# Designing an antibody Fv against an L7ae-like ribosomal protein

The target is the 50S ribosomal protein L7ae-like protein from Bacillota.

Target sequence: MLEGLKTARKVVGIKQSVRAVKEGSALVAYIAQDADRHIAQQLEALCDEKSIKIVRVDTMEELGKACGIEVKAASAVVLKQ

Starting heavy (HC) and light (LC) variable domains, each numbered sequentially: VH: QVQLQESGPGLVKPSETLSLTCTVSGFSVSNRQLHWVRQAPGKGLEWLGVIKSGGITEYNTPFTSRLTISVDTSKNQFSLKLSSVTAADTAVYYCARIKSNYVEHWGQGTLVTVSS VL: EIVLTQSPDFQSVTPKEKVTITCRASQSVYLDLHWYQQKPDQSPKLLIKHSKELESGIPSRFSGSGSGTDFTLTINSLEAEDAATYYCQQYLGNHMTFGQGTKLEIK

Predicted complex (target, then binder):
Amino acid sequence: MLEGLKTARKVVGIKQSVRAVKEGSALVAYIAQDADRHIAQQLEALCDEKSIKIVRVDTMEELGKACGIEVKAASAVVLKQ
Amino acid sequence: QVQLQESGPGLVKPSETLSLTCTVSGFSVSNRQLHWVRQAPGKGLEWLGVIKSGGITEYNTPFTSRLTISVDTSKNQFSLKLSSVTAADTAVYYCARIKSNYVEHWGQGTLVTVSS
Amino acid sequence: EIVLTQSPDFQSVTPKEKVTITCRASQSVYLDLHWYQQKPDQSPKLLIKHSKELESGIPSRFSGSGSGTDFTLTINSLEAEDAATYYCQQYLGNHMTFGQGTKLEIK
């Protein structure tokens, strides 16, 4: 799963992730375990409601690296085609 | 408060259909993944299947020909039917709601005995 | 299918001792490994979610660790009430699976 994330069609960050799930364009969500709980709660609840699989990643640094960006990421969402 | 309650006959004859209902409160059955899990006496937990938002189902491989999971949104219930039962289907049946891939809420469970 | 294999199947333990139960996944489940306690005639009770996150209301003597394929549930100072069967669980794949269970009893 993480190996393909760098090249996948995706959005990164909580606001963009929430929007993608609300719009029905999300395939799978990634959430860093060390992300602020308040920040991640909305995305988690929405994924549960929409039956979007959540993949937990150990750290925001690891998720950012997997996404191919130079900063930490609290979340990412892989988009449907 | 989220609550799940299984109901149905406790005794089913071999070759007949086992039929159970899970009545839920505190959330809409249309908004969540709803699972059935069973446990034969003295044995481990066995996942049976799920009905997801939008009505899509997935069943554990041994049950694909015998299992139907369905939802009734007007009654806020979901149900299980397992056809052609044998003594091997004797178990406690649980309905379950998941959150973030773990079971957040279990029903109390209902024992179904398959016997003549 | 992701198979979860627990070890040991059974353990007889003395109160106050440290108990370790392991769960091995047939392929990586990242942090998607959860632990339940089940006492006779009861529904399973969530202890640990996402490998190491303690559920609210669960005593701090319980802890979890691991990622990928190898996971551990630890009870640091066993209490008599901890006699139960313990299960690991994942749902990263299309099918939810449980470990076969580990039964703990008090000597």
């Amino acid at each position: 799963m993480l190996e393909g994330l760098k090249t996948a069609r995706k959005v990164v960050g909580i606001k963009q992730s929430v929007r993608a799930v609300k719009e029905g364009s999300a395939l799978v969500a990634y959430i860093a375990q060390d992300a602020d709980r308040h920040i991640a709660q909305q995305l988690e609840a929405l994924c549960d409601e929409k039956s979007i699989k959540i993949v937990r990643v150990d750290t925001m640094e690891e998720l950012g690296k997997a996404c191919g960006i130079e900063v930490k990421a609290a979340s990412a969402v892989v988009l449907k085609q | 408060q989220v609550q799940l309650q299984e109901s149905g006959p406790g005794l089913v004859k071999p070759s007949e259909t086992l039929s159970l209902t899970c009545t839920v409160s505190g959330f809409s059955v249309s908004n969540r993944q709803l699972h059935w899990v069973r446990q034969a006496p003295g044995k481990g937990l066995e996942w049976l299947g799920v009905i997801k938002s939008g009505g899509i189902t997935e069943y554990n491989t041994p049950f694909t020909s015998r299992l139907t999971i369905s939802v009734d949104t007007s009654k806020n219930q979901f149900s299980l039917k397992l056809s052609s039962v044998t003594a091997a289907d004797t178990a406690v049946y649980y309905c379950a709601r998941i959150k973030s891939n773990y079971v957040e809420h279990w029903g109390q469970g209902t024992l179904v005995t398959v016997s003549s | 299918e992701i198979v979860l294999t627990q070890s040991p199947d059974f353990q007889s333990v003395t109160p106050k001792e440290k108990v370790t139960i392991t769960c091995r996944a047939s392929q990586s489940v990242y942090l998607d490994l959860h632990w339940y306690q089940q006492k006779p005639d009861q529904s399973p009770k969530l202890l640990i979610k996402h490998s190491k996150e303690l559920e609210s209301g669960i005593p701090s003597r319980f802890s979890g660790s691991g990622s990928g394929t190898d996971f551990t549930l630890t009870i640091n100072s066993l209490e008599a009430e901890d006699a139960a069967t313990y299960y690991c669980q994942q749902y990263l794949g299309n099918h939810m699976t449980f470990g076969q269970g580990t039964k703990l009893e008090i000597k």

All structures and binding effects described here are computed, with none measured by experiment.

## The target helix and its neighboring strand

The first design combines HC K99Y with LC D32N and is predicted to improve binding. In CDR-H3, the lysine only grazes target D48, whereas tyrosine lies against E44, A45 and D48 of that helix. In CDR-L1, an aspartate with no lasting partner becomes an asparagine that rests on target strand residues V55 and R56 and hydrogen bonds to the R56 backbone. HC S100 loses its bond to target D48, while HC R32 gains a salt bridge there. Either change could account for the gain, and both enter the current lead.

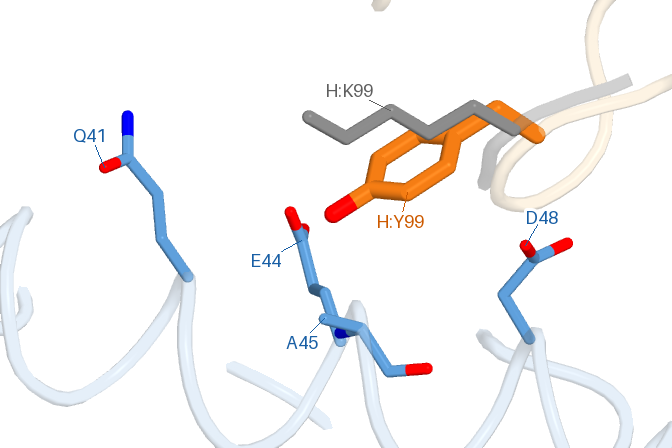
HC K99Y beside target Q41, E44, A45 and D48, with the old side chain gray, the new one orange and target residues blue. Each close-up shows one of several predicted models, with close polar atoms joined by dashes; some don't hold up in repeat predictions, and the text doesn't count them.

With HC S53Y and HC S100M, predicted affinity falls. HC S53 hydrogen bonds to target S51 and the E49 backbone. Tyrosine leans on target K50 instead, keeping only the main-chain bond to S51. The methionine reaches target E44 and I54, but HC Y99 loses E44. The added packing probably fails to repay what is lost.

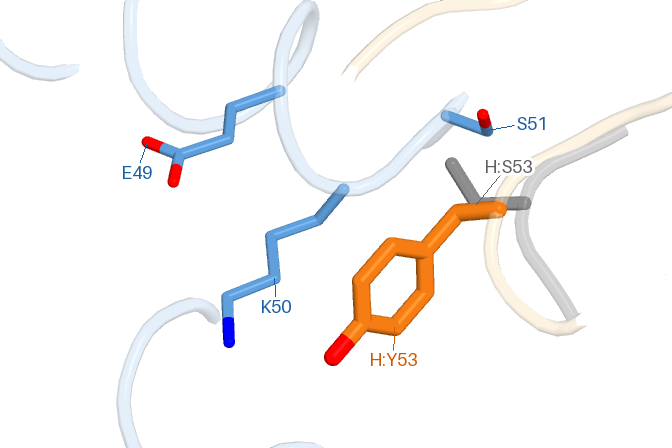
HC S53Y with target E49, K50 and S51.

## The target's N-terminus and the K53–D58 stretch

Pairing HC N101L with LC Y30L is predicted to impair binding severely. In the current lead, HC N101 bonds to the target I54 backbone, while LC Y30 covers target M1, L2 and V55 and bonds to the L2 backbone. Leucine has a different shape and no polar group, but the design has no reliable model, so the cause stays open.

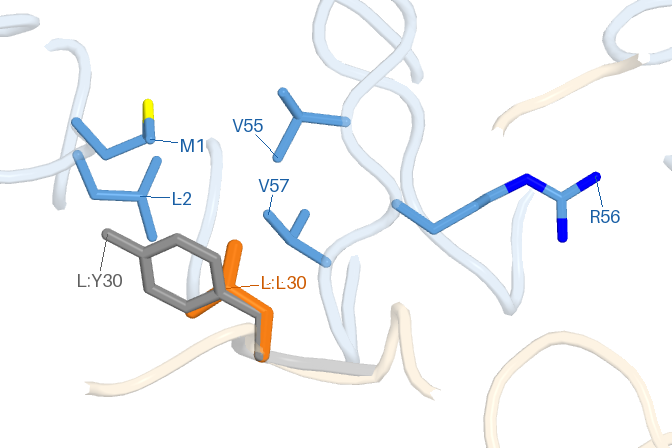
LC Y30L overlaid on the current lead's pose, with target M1, L2 and V55–V57.

HC K52Q with LC G93E is expected to give a weaker binder. Glutamine gives up the lysine's contact with target S51, and neighboring HC S53 loses its bond to the target E49 backbone. The glutamate preserves the main-chain bond to target K53 but adds no salt bridge. The visible losses lie in CDR-H2, though either change may contribute.

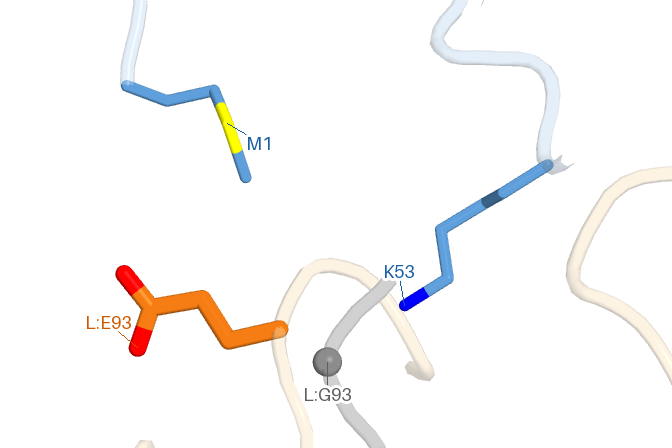
LC G93E near target M1 and K53.

When LC G93E is paired with LC Y30E, predicted affinity falls sharply. LC E93 again holds target K53 through its backbone. LC E30 still touches target M1, L2 and V55, but the bond to L2 disappears. A carboxylate is plausibly a poor substitute for an aromatic ring on this nonpolar patch.

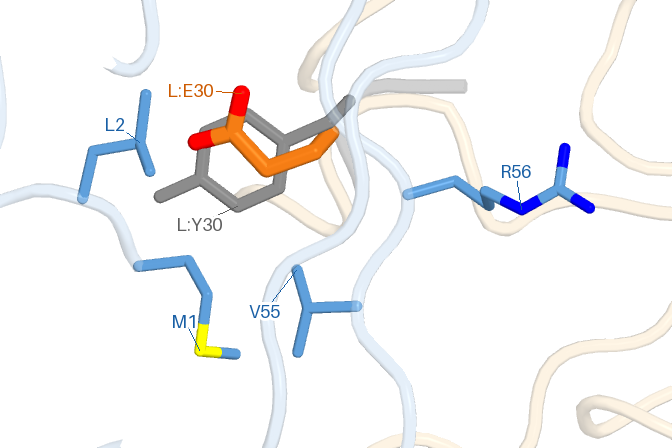
LC Y30E against target M1, L2, V55 and R56.

The combination of LC N32Y and LC L92T is predicted to be strongly deleterious. It cannot be placed on the target with confidence, leaving only the old contacts to reason from. Tyrosine may be too large where LC N32 meets the target R56 backbone, and threonine offers less nonpolar surface than LC L92 to target M1 and V55.

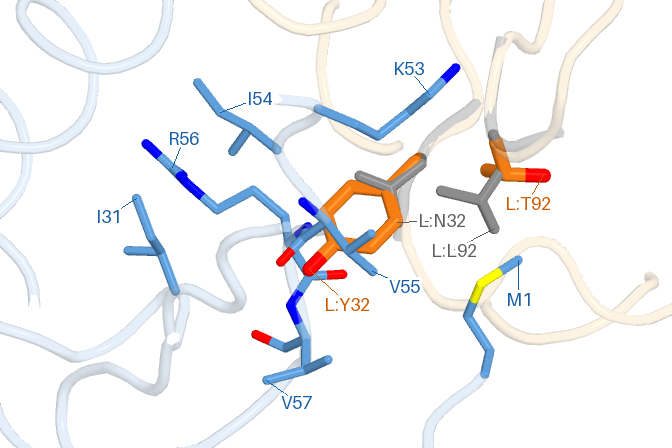
LC N32Y and LC L92T overlaid on the current lead's pose, with target M1, I31 and K53–V57.

A design carrying LC L31K and LC L92I is predicted to bind far more weakly. The lysine forms a salt bridge with target D58 but surrenders leucine's packing across Q33, R56, V57 and D58. Isoleucine keeps target V55 and loses M1. Among other shifts, LC Y30 leaves target V55 and LC Y91 trades its bond to target K53 for packing. The charge pair seems a poor exchange for broad surface contact.

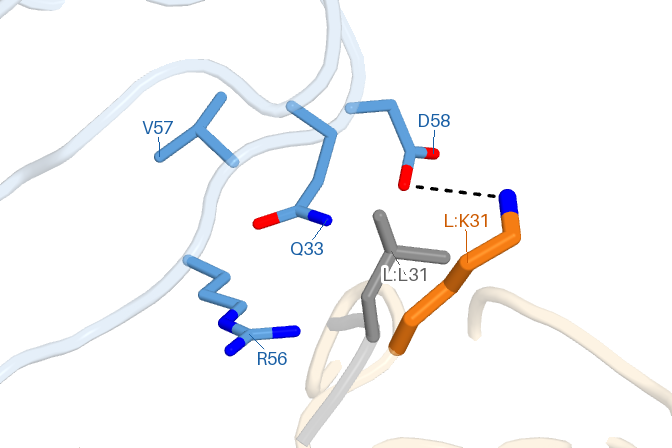
LC L31K with target Q33, R56, V57 and D58.

## Around target D48 and R56

HC R32H together with HC N101G is predicted to be beneficial. The salt bridge from HC R32 to target D48 becomes a histidine hydrogen bond, and glycine drops the asparagine's bond to the target I54 backbone. These contacts do not explain the gain, although glycine might let CDR-H3 settle with less strain. Both changes join the current lead.

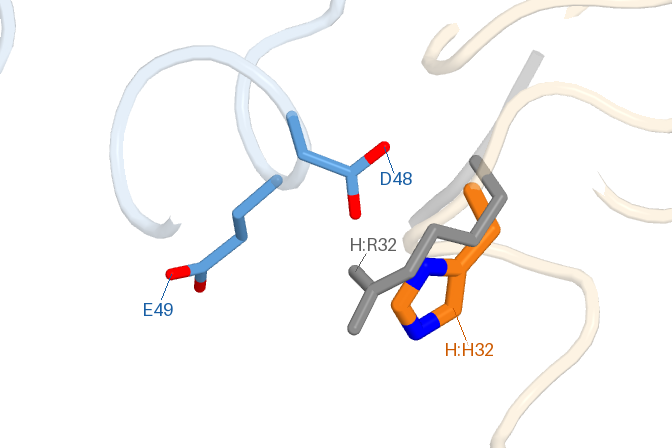
HC R32H beside target D48 and E49.

Adding HC I98V and LC N32Q makes predicted affinity fall steeply. Valine, like isoleucine, only brushes target D48. Glutamine keeps the asparagine's contacts and even adds a bond to the target I54 backbone. However, LC L31 loses its main-chain bond with target R56, HC H32 its bond to target D48, and HC Q33 its contact with target S51. The longer amide may nudge the partners out of register.

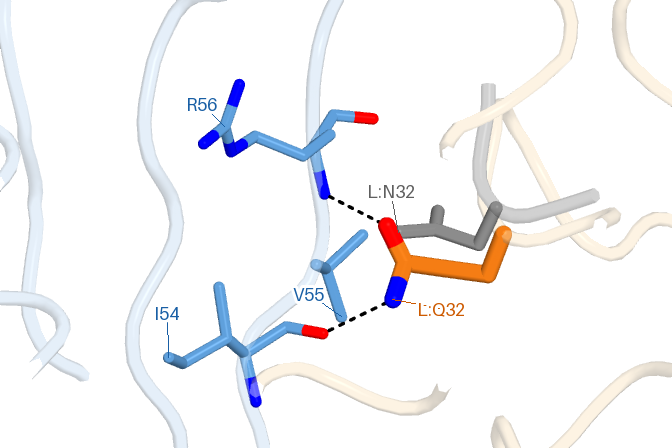
LC N32Q along target I54, V55 and R56.

LC N32Q, this time with HC K52A, is expected to make a much weaker binder. Alanine removes the side chain that rests on target S51, and no dependable pose emerges. The recurrence suggests that glutamine fits the target strand less well than asparagine, although neither design tests it alone.

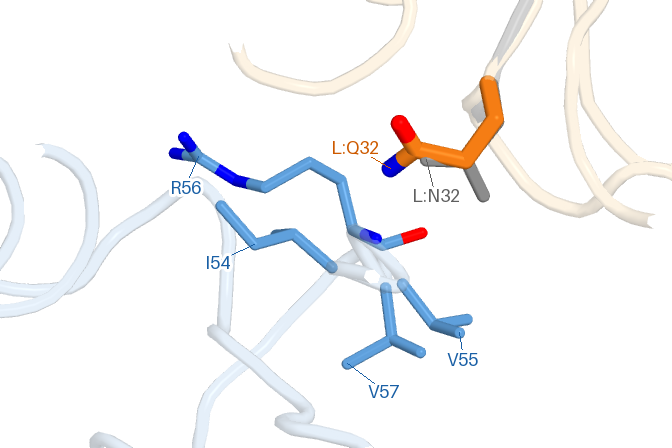
LC N32Q overlaid on the current lead's pose, with target I54–V57.

With HC I98L and LC L31M, the Fv is predicted to bind more tightly. HC L98 stays at the fringe of target D48. Methionine retains leucine's packing on target Q33, R56, V57 and D58, along with the main-chain bond to R56, and LC H50 gains packing and a backbone hydrogen bond with target Q33. A flexible, unbranched side chain may allow a closer fit here, but the credit cannot be divided. The current lead takes both changes.

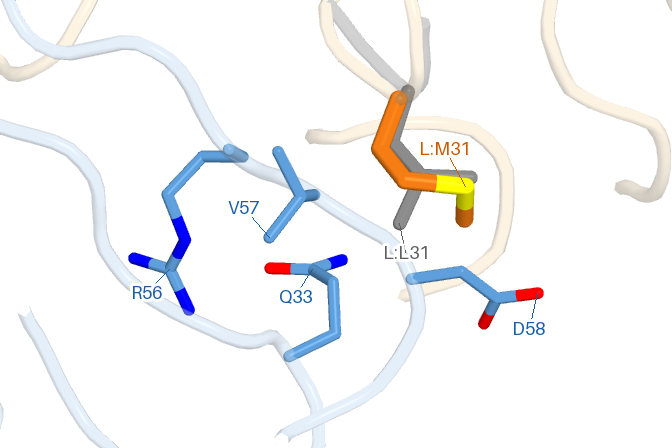
LC L31M against target Q33, R56, V57 and D58.

## The light-chain rim, from target M1 to Q33 and D58

LC Y30N plus LC K52S is predicted to impair binding greatly. Neither new residue keeps a stable hold on the target, so the tyrosine's contacts with target M1, L2 and V55 vanish along with the lysine's salt bridge to target D58. The Fv also docks differently, suggesting that one or both longer side chains help set its orientation.

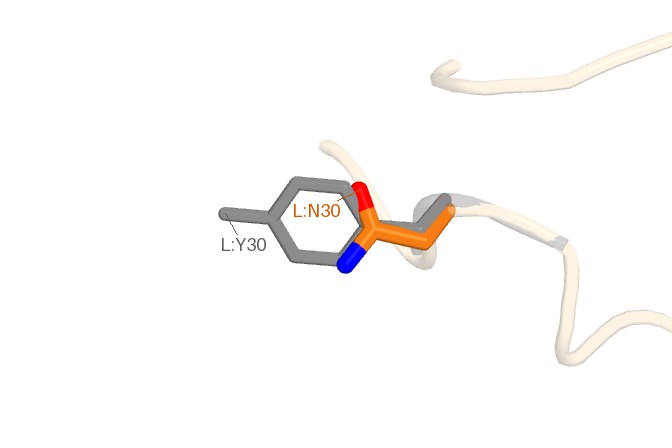
LC Y30N with the current lead overlaid on the new pose, and no target residue near enough to draw.

For LC Y30F with LC G93W, predicted affinity falls a long way. Phenylalanine keeps the ring but lacks the hydroxyl that bonds to the target L2 backbone. Tryptophan adds considerable bulk where glycine approaches target K53. Either could be responsible, and the modelled complex is too uncertain to distinguish them.

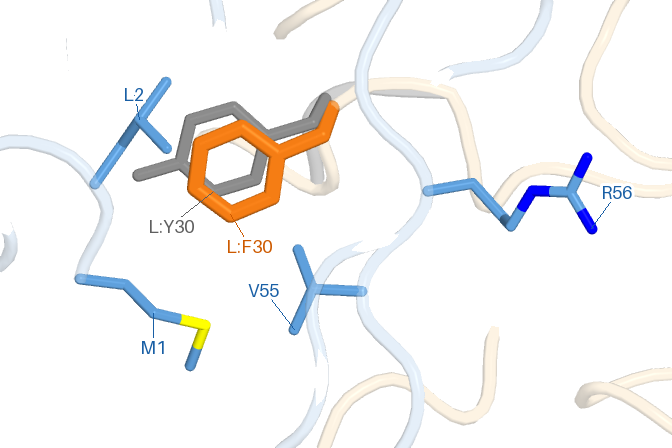
LC Y30F overlaid on the current lead's pose, with target M1, L2, V55 and R56.

The design with LC H50D and LC Y91W is predicted to bind much more weakly. Aspartate gains a salt bridge to target R56 but loses histidine's packing on Q33, while tryptophan simply keeps the main-chain bond to target K53. HC S100 also switches from target E44 to R56. Rearrangement around the new charge or the larger ring may cost more than the salt bridge returns.

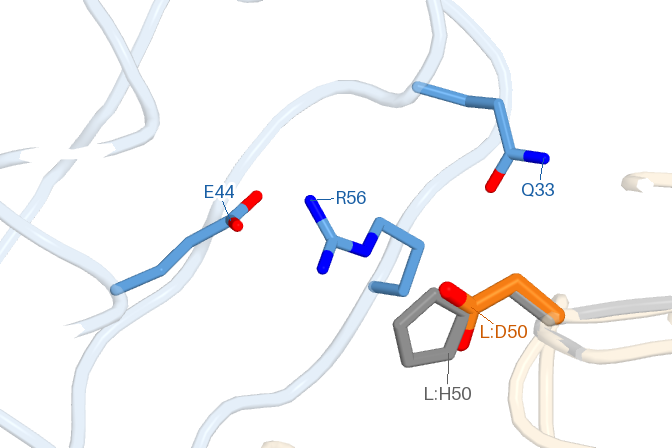
LC H50D with target Q33, E44 and R56.

Combining LC Y30L with LC L92E is predicted to be highly deleterious. In the current lead, both positions cover target M1 and V55. The design yields no trustworthy pose, but removing the ring while bringing a charge to this hydrophobic patch is a plausible cause.

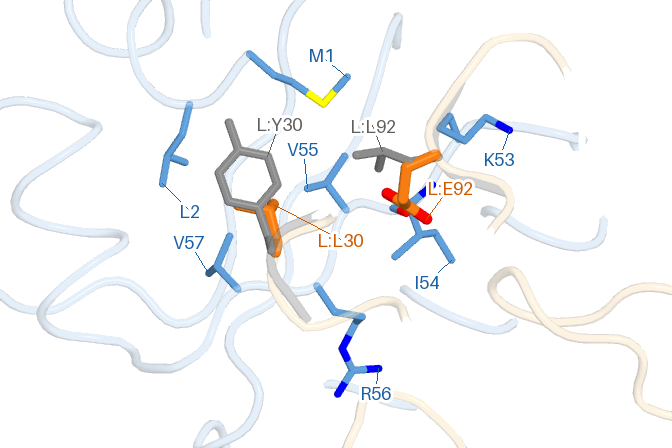
LC Y30L and LC L92E overlaid on the current lead's pose, with target M1, L2 and K53–V57.

## The whole interface

The best design carries HC R32H, I98L, K99Y and N101G, with LC L31M and D32N. It is predicted to bind far more tightly than the starting Fv, and its interface is modelled with confidence.

Final sequences: VH: QVQLQESGPGLVKPSETLSLTCTVSGFSVSNHQLHWVRQAPGKGLEWLGVIKSGGITEYNTPFTSRLTISVDTSKNQFSLKLSSVTAADTAVYYCARLYSGYVEHWGQGTLVTVSS VL: EIVLTQSPDFQSVTPKEKVTITCRASQSVYMNLHWYQQKPDQSPKLLIKHSKELESGIPSRFSGSGSGTDFTLTINSLEAEDAATYYCQQYLGNHMTFGQGTKLEIK

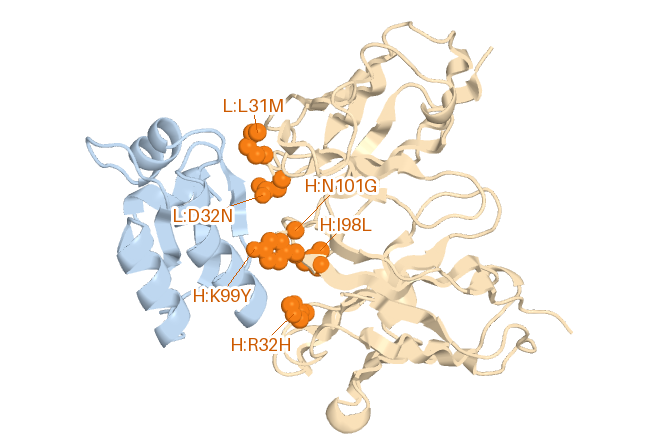
The final complex, with the target pale blue, the binder pale orange and side chains that differ from the start as orange spheres.

Because changes come in pairs, preferences at single positions remain inferences. On the light chain, the predictions favor tyrosine at LC 30 and leucine at LC 92 over the hydrophobic patch around target M1 and V55. Along the target strand, they favor a flexible nonpolar methionine at LC 31 and a short neutral amide at LC 32, both bonding to the target R56 backbone. LC H50 covers target Q33, LC K52 pairs with target D58, and the backbones of LC Y91 and G93 hold target K53.

On the heavy chain, they favor an aromatic residue at HC 99 against the target helix, small hydroxyl side chains at HC 53 and 100, and lysine at HC 52 beside target S51. HC H32, L98 and G101 accompany predicted gains without a clear explanation in their contacts.

The predictions argue against replacing LC Y30, lengthening LC N32, enlarging LC G93 or placing carboxylates on the hydrophobic patch. They also disfavor new salt bridges or hydrogen bonds that come at the expense of existing packing.